The target was a TrpR-like protein of the YerC/YecD family from the Patescibacteria group, possibly a single domain of it. Its site was a helical stretch near the C-terminus, where aromatic side chains alternated with small alanines and a few polar residues.

Target sequence: MQVSKRELSIEFEQQIKEIFAQLIADLPNKDKAQQFLQDFLTETEYIALAKRLTIMLYLDKGRSYEDIKKEVKVSSATIASVQKAMEKAKPGFVLALQYMKAEEWASTWADKITGFFGK

Starting minibinder, 64 residues: DSEERRREVARKIRALAERLRRKGFNPELVEPLEELADEIEKADDITFPVAVRRLSRVLEALEQ

Structure prediction before any mutation:
């Protein structure tokens, strides 16, 4: 009897991916998530991930490559890579955009209400 | 029931707006709260929980 190298690798890879996703889901708030990411990732890894999310949001908003390059300080090749990935309309990207837009909407309302009280 | 929760949150915001109006607060504050209640009631399954989380502290401060 032979256990294929691919089958063991696929099952193990799925297990560790599930553990990682479950940890992300279990973190209780933004502050704890930020603490984990800052300690777990190198500075370069963290900023790269954050930049990719920002590029995705800006492309969805219709921002130009020139504006994105200046604000996020990334190459046109990086922007094109993100745009190509988004064109596949993968469910994870759609979900992430919906959450980020919802957060912006809610933050705009929070600022509007707080501004009235600040007077 | 997700729709019932939306109606309950919207109802609470409208009640807050009405209480502020009776206390003589600026109409510029009351009208945005009524608009927010309408938007919350219409919110989808992603926006609603985000809104509750992000806005709950601000709205609780208004009740003081």

All structures and binding effects were computed, not measured. Below, residues numbered 95 and above belong to the target, and lower numbers to the binder.

The binder initially met the site with two helices. Helix 2 ran along the target's W105, W109 and F116, while helix 3 reached from Q98 to F117. Each step began from the best design so far, and only improvements were carried forward.

The first step combined L to I at position 36, V to K at position 50 and L to M at position 55, and made predicted binding much weaker. L36 had rested on W105 and W109, V50 on Y99, A102 and E103, and L55 on W109 and A110. The variant could not be placed reliably on the target, and no single edit could be blamed.

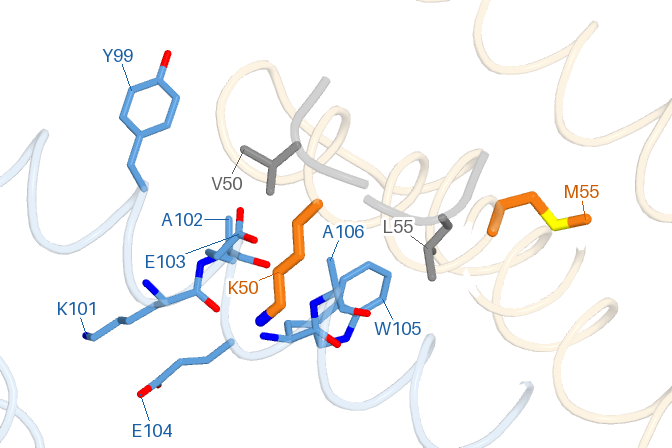
V to K at position 50 and L to M at position 55, overlaid on the earlier pose, with old side chains gray, new ones orange and target residues, including Y99, A102 and W105, blue. The close-ups each come from a single predicted structure, whose polar contacts are dashed; the description keeps to bonds found in a majority of the models.

The variant with E to R at position 39 brought no predicted gain or loss. Both side chains lay against W105 from helix 2. Since reversing the charge mattered so little, the contact probably depended on the aliphatic stem that the two share.

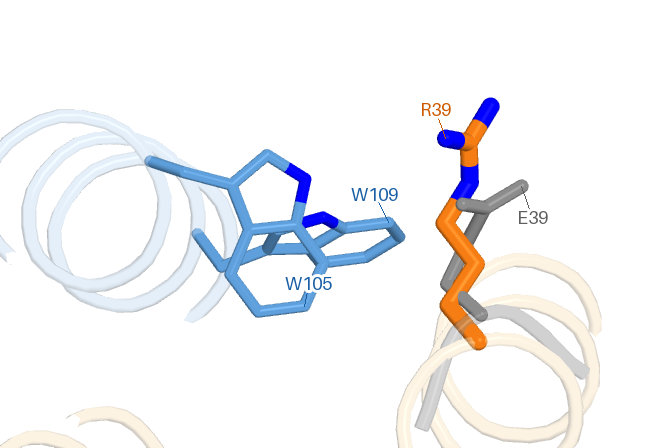
E to R at position 39, with the target's W105 and W109.

With V to N at position 50, the binder was expected to bind far less avidly. Valine had sat on helix 3 against Y99, A102 and E103, and no dependable binding arrangement emerged without it. Burying an amide costs its hydrogen bonds to water, which this patch may have been unable to repay.

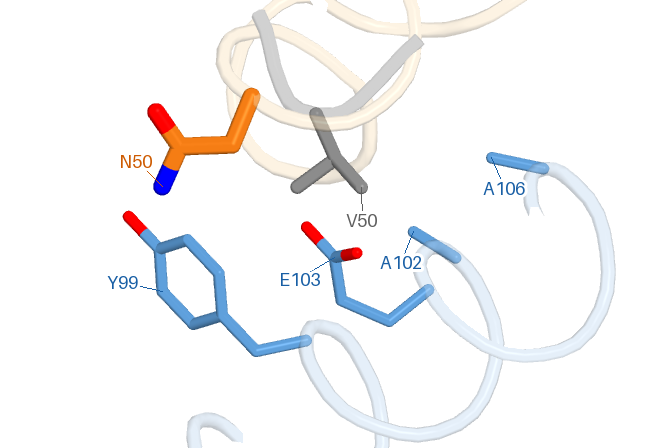
V to N at position 50, with the target's Y99, A102 and E103.

After I to F at position 46, the computed affinity was much lower. I46, early in helix 3, had touched Q98 and Y99, whereas the variant's placement was uncertain. Phenylalanine is also hydrophobic, so the likely difficulty was shape: a broad ring had replaced a compact, branched side chain.

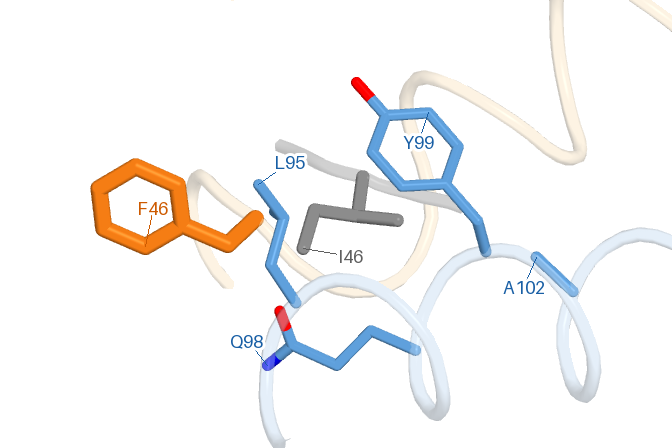
I to F at position 46, with the target's Q98 and Y99.

Changing L to W at position 62 made modelled binding weaker. At the end of helix 3, tryptophan met I113 and F117 just as leucine had. The contacts did not explain the loss.

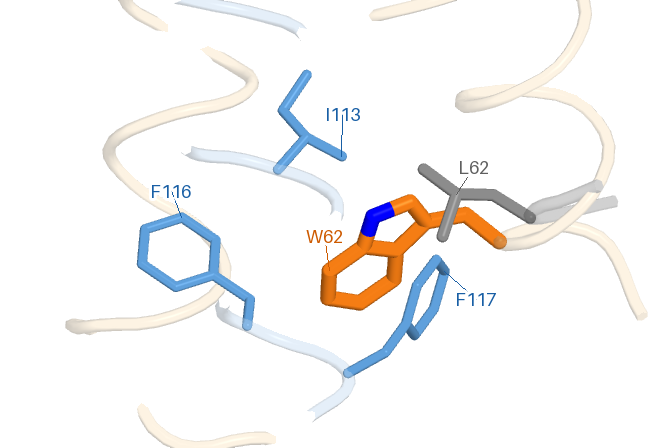
L to W at position 62, with the target's I113, F116 and F117.

The variant with L to M at position 59 was dropped, as it was predicted to bind worse. L59 on helix 3 had only grazed I113, and methionine made no lasting target contact. With so little direct contact at stake, leucine may have mattered for the binder's own packing.

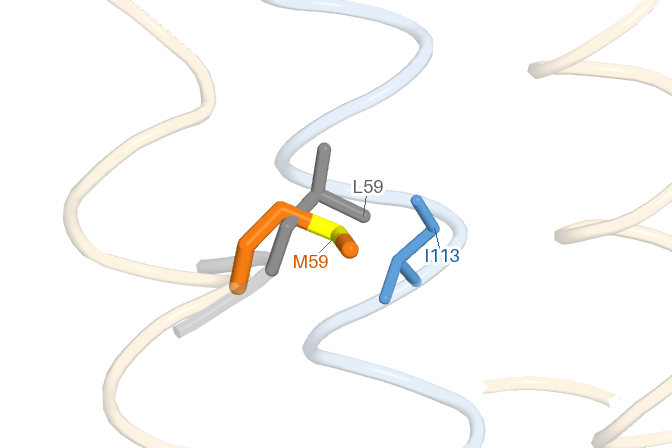
L to M at position 59, with the target's I113.

With L to D at position 29, P to I at position 32 and L to W at position 36, all on helix 2, the binder was expected to bind much less avidly. D29 stayed against F116 and F117, I32 added W109, and W36 added A110 and I113. On helix 3, however, L55 lost W109 and L62 lost I113. The tryptophan may have crowded that helix away, or the carboxylate may have been costly beside two phenyl rings.

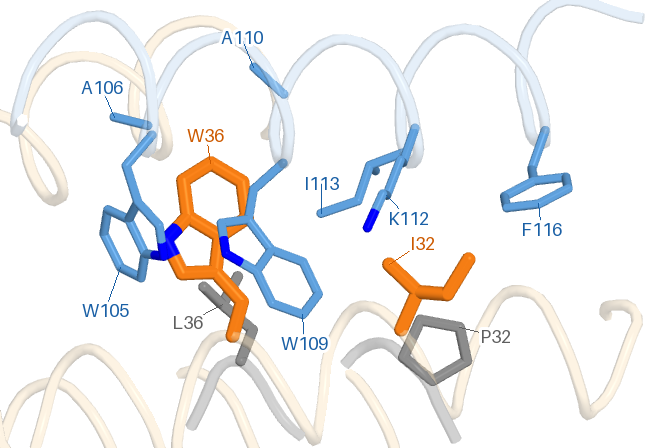
L to W at position 36 and P to I at position 32, with the target's W105, W109, I113 and F116.

After I to M at position 46, the predicted affinity was far lower. No trustworthy complex remained to show whether methionine reached Q98 and Y99. A flexible chain had now fared as poorly as a ring, suggesting that isoleucine's particular shape mattered.

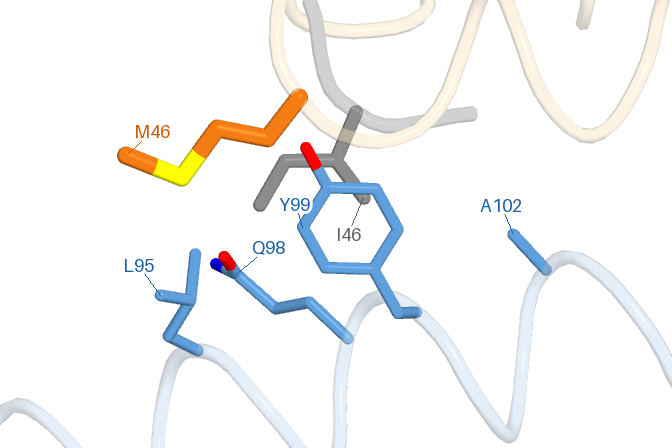
I to M at position 46, with the target's Q98 and Y99.

Together, E to V at position 28, E to V at position 39 and I to N at position 46 made computed binding much weaker. E28 had brushed F116, E39 had met W105, and I46 had covered Q98 and Y99; the new contacts could not be assigned. Earlier steps made losing I46 the leading suspect, though this step did not isolate it.

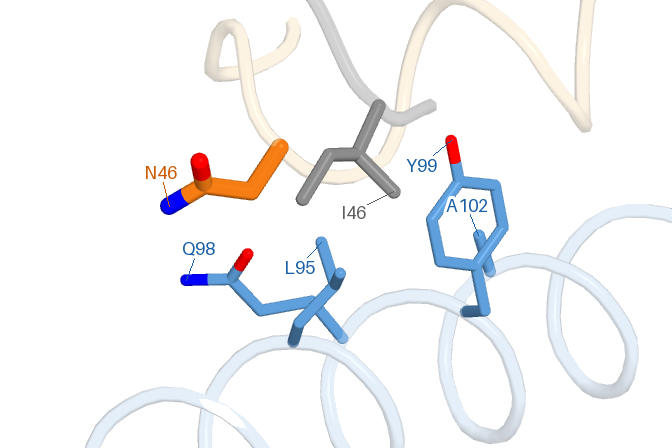
I to N at position 46, with the target's L95, Q98 and Y99.

The variant with L to Y at position 55 was discarded, with far worse predicted binding. Leucine had fitted against W109 and A110 from the middle of helix 3, and the variant found no convincing position. A long, rigid ring ending in a hydroxyl probably did not suit that space.

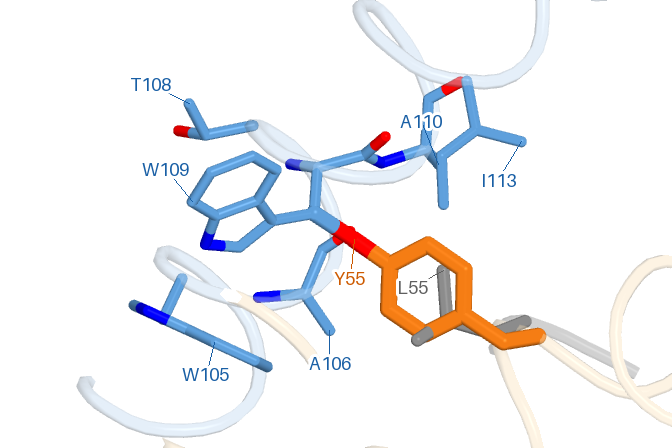
L to Y at position 55, with the target's W109, A110 and I113.

With I to M at position 40, the binder was expected to bind more avidly. Isoleucine on helix 2 had scarcely reached W105, whereas methionine settled against it. Its longer, flexible chain and polarizable sulfur plausibly suited the indole ring. Elsewhere, E28 gained contact with F116, L29 with I113 and A61 with F117, while P32 lost F116. This became the best design so far, and M40 was carried forward.

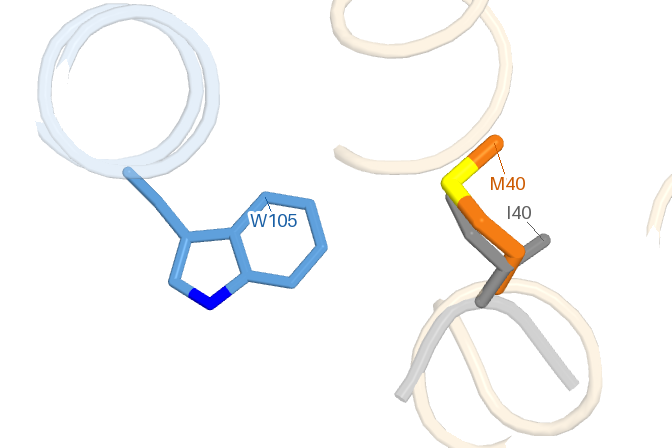
I to M at position 40, with the target's W105.

After R to E at position 54, L to K at position 55 and L to M at position 59, the modelled affinity was much lower. R54 had lain on A106 and hydrogen-bonded to S107, and L55 had covered W109 and A110. The variant had no reliable placement. New charges in the middle of helix 3 may have been responsible, although M59 had also been unfavorable alone.

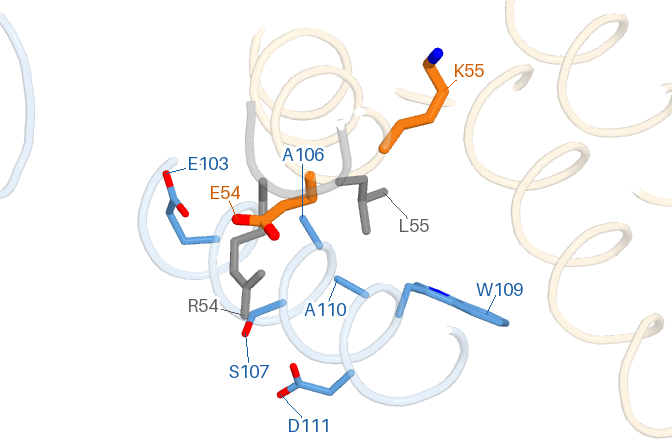
R to E at position 54 and L to K at position 55, with the target's E103, S107 and W109.

Combining P to K at position 32, E to L at position 35 and L to I at position 36 made predicted binding much weaker. P32 had touched K112, while E35 and L36 had both met W109. Repulsion between lysines or poorer packing around the indole were possible causes, but the complex was too uncertain to tell.

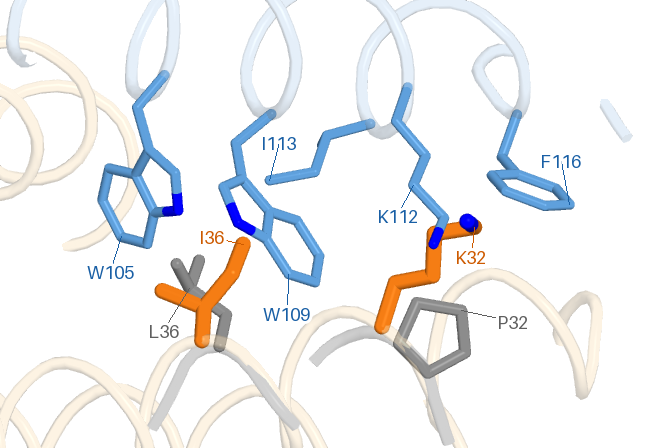
L to I at position 36 and P to K at position 32, overlaid on the earlier pose, with the target's W109 and K112.

The variant with P to Q at position 49 showed neither gain nor loss in computed binding. Proline on helix 3 had made no steady contact, while glutamine hydrogen-bonded to Y99. Meanwhile L29 lost I113 and T47 lost A102, perhaps offsetting the new bond. The edit was not kept at this step.

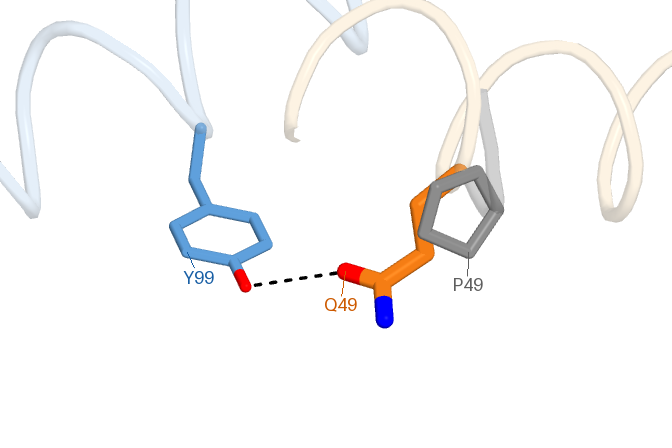
P to Q at position 49, with the target's Y99.

With L to E at position 33, M to D at position 40 and R to Y at position 54, the binder was expected to bind far less avidly. The edits removed a light touch on I113, the methionine against W105 and the arginine bonded to S107, leaving no credible complex. Acidic groups on the hydrophobic face of helix 2 were a plausible cause, inseparable here from the tyrosine.

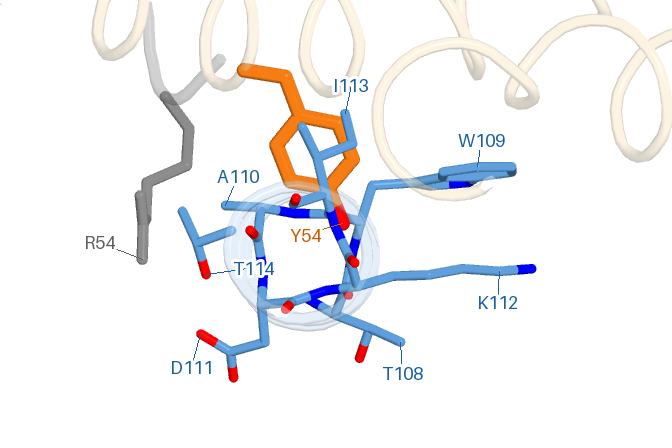
R to Y at position 54, overlaid on the earlier pose, with the target's W109, A110 and D111.

After P to T at position 32, P to Q at position 49 and V to I at position 58, the predicted affinity was higher. T32 kept K112 and added W109 and F116. On helix 3, I58 kept I113 and T114 and also reached A110, while Q49 only skimmed Y99. Elsewhere, N26 gained F116, L33 gained I113 and L29 exchanged I113 for F117, while T47 lost A102 and A61 lost F117. Q49 alone had been neutral, so fuller packing at position 32 or 58 seemed the likelier explanation, but neither was isolated. All three edits joined the best design so far.

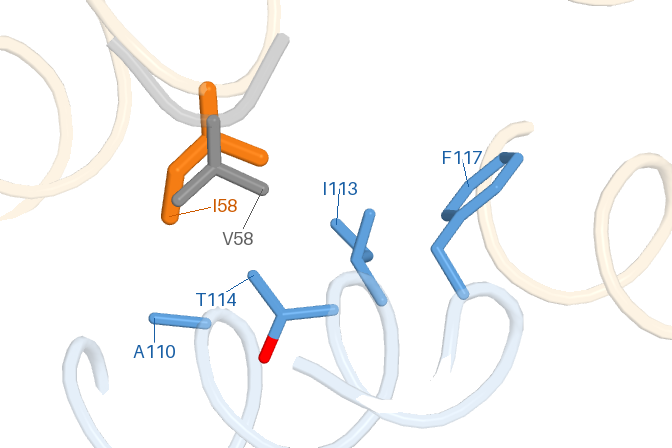
V to I at position 58, with the target's A110, I113 and T114.

Changing K to R at position 23, E to D at position 28 and R to P at position 57 made modelled binding essentially no different. Positions 23, on helix 1, and 57, on helix 3, had no persistent target contact before or after. D28 still met F116, although L29 lost F117. Proline usually strains a helix, and the contacts did not show why it was tolerated.

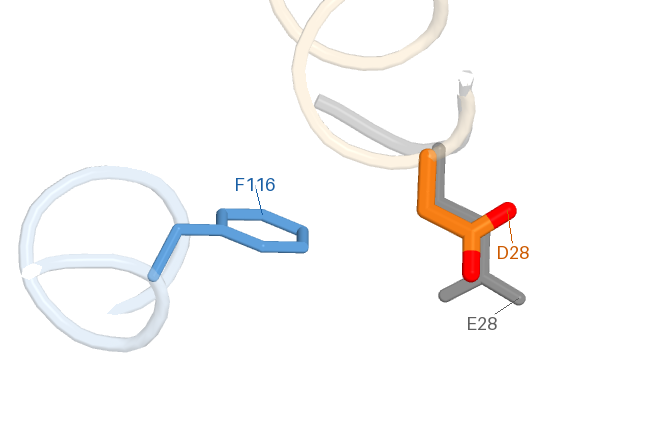
E to D at position 28, with the target's F116.

The variant with A to V at position 43 was predicted to bind about equally well. From the loop between helices 2 and 3, valine reached W105, which alanine had not. L36 also regained W105, and T47 regained A102. These additions evidently did not amount to an advantage, and the edit was left behind.

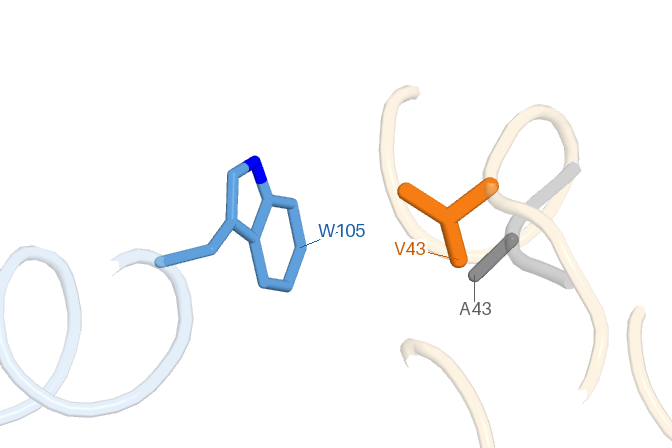
A to V at position 43, with the target's W105.

With L to V at position 29, L to A at position 36 and V to Y at position 50, the binder was expected to bind much less avidly. The side chains that had met F116, F117 and W109 shrank, while the one against Y99, A102 and E103 grew. Gaps and crowding could both have contributed, but the variant's position on the target remained unresolved.

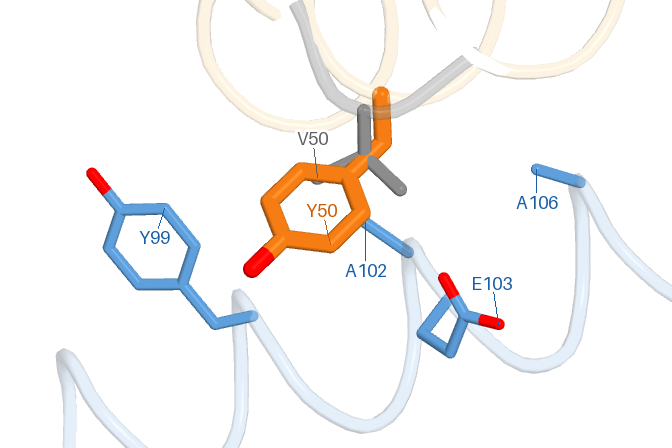
V to Y at position 50, with the target's Y99, A102 and E103.

The best design overall carried P to T at position 32, I to M at position 40, P to Q at position 49 and V to I at position 58. It was predicted to bind far better than the start, with a confidently modelled interface.

Final sequence: DSEERRREVARKIRALAERLRRKGFNPELVETLEELADEMEKADDITFQVAVRRLSRILEALEQ

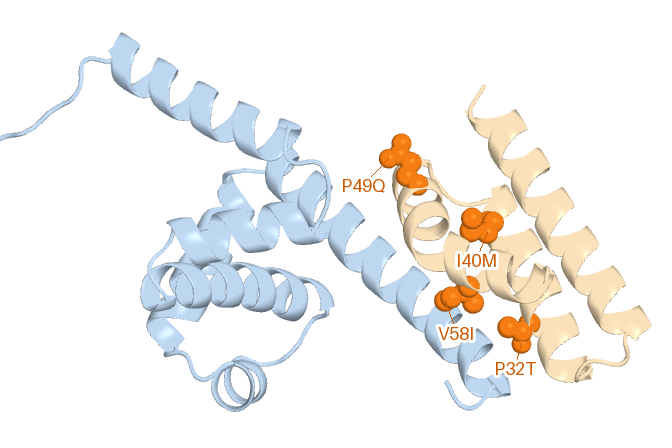
The final complex, with the target pale blue, the binder pale orange and side chains that differ from the start as orange spheres.

The predictions favored closely fitted aliphatic side chains against this target's aromatic residues and alanines. Single edits gave the clearest support to I46 against Q98 and Y99, V50 around A102, L55 against W109 and A110, and M40 against W105, with leucine also preferred at positions 59 and 62. Combined edits gave less direct support to L29 by F116 and F117, L36 by W109, T32 by K112 and I58 by I113. The final model also had R53 and R54 in salt bridges with E103, and R54 hydrogen-bonded to S107, though neither arginine was tested alone. Positions 39, 43 and 49 tolerated the single edits tried. The predictions argued against putting polar or charged groups on the central hydrophobic face, and against answering the target's rings with bulky aromatics at positions 46, 55 and 62.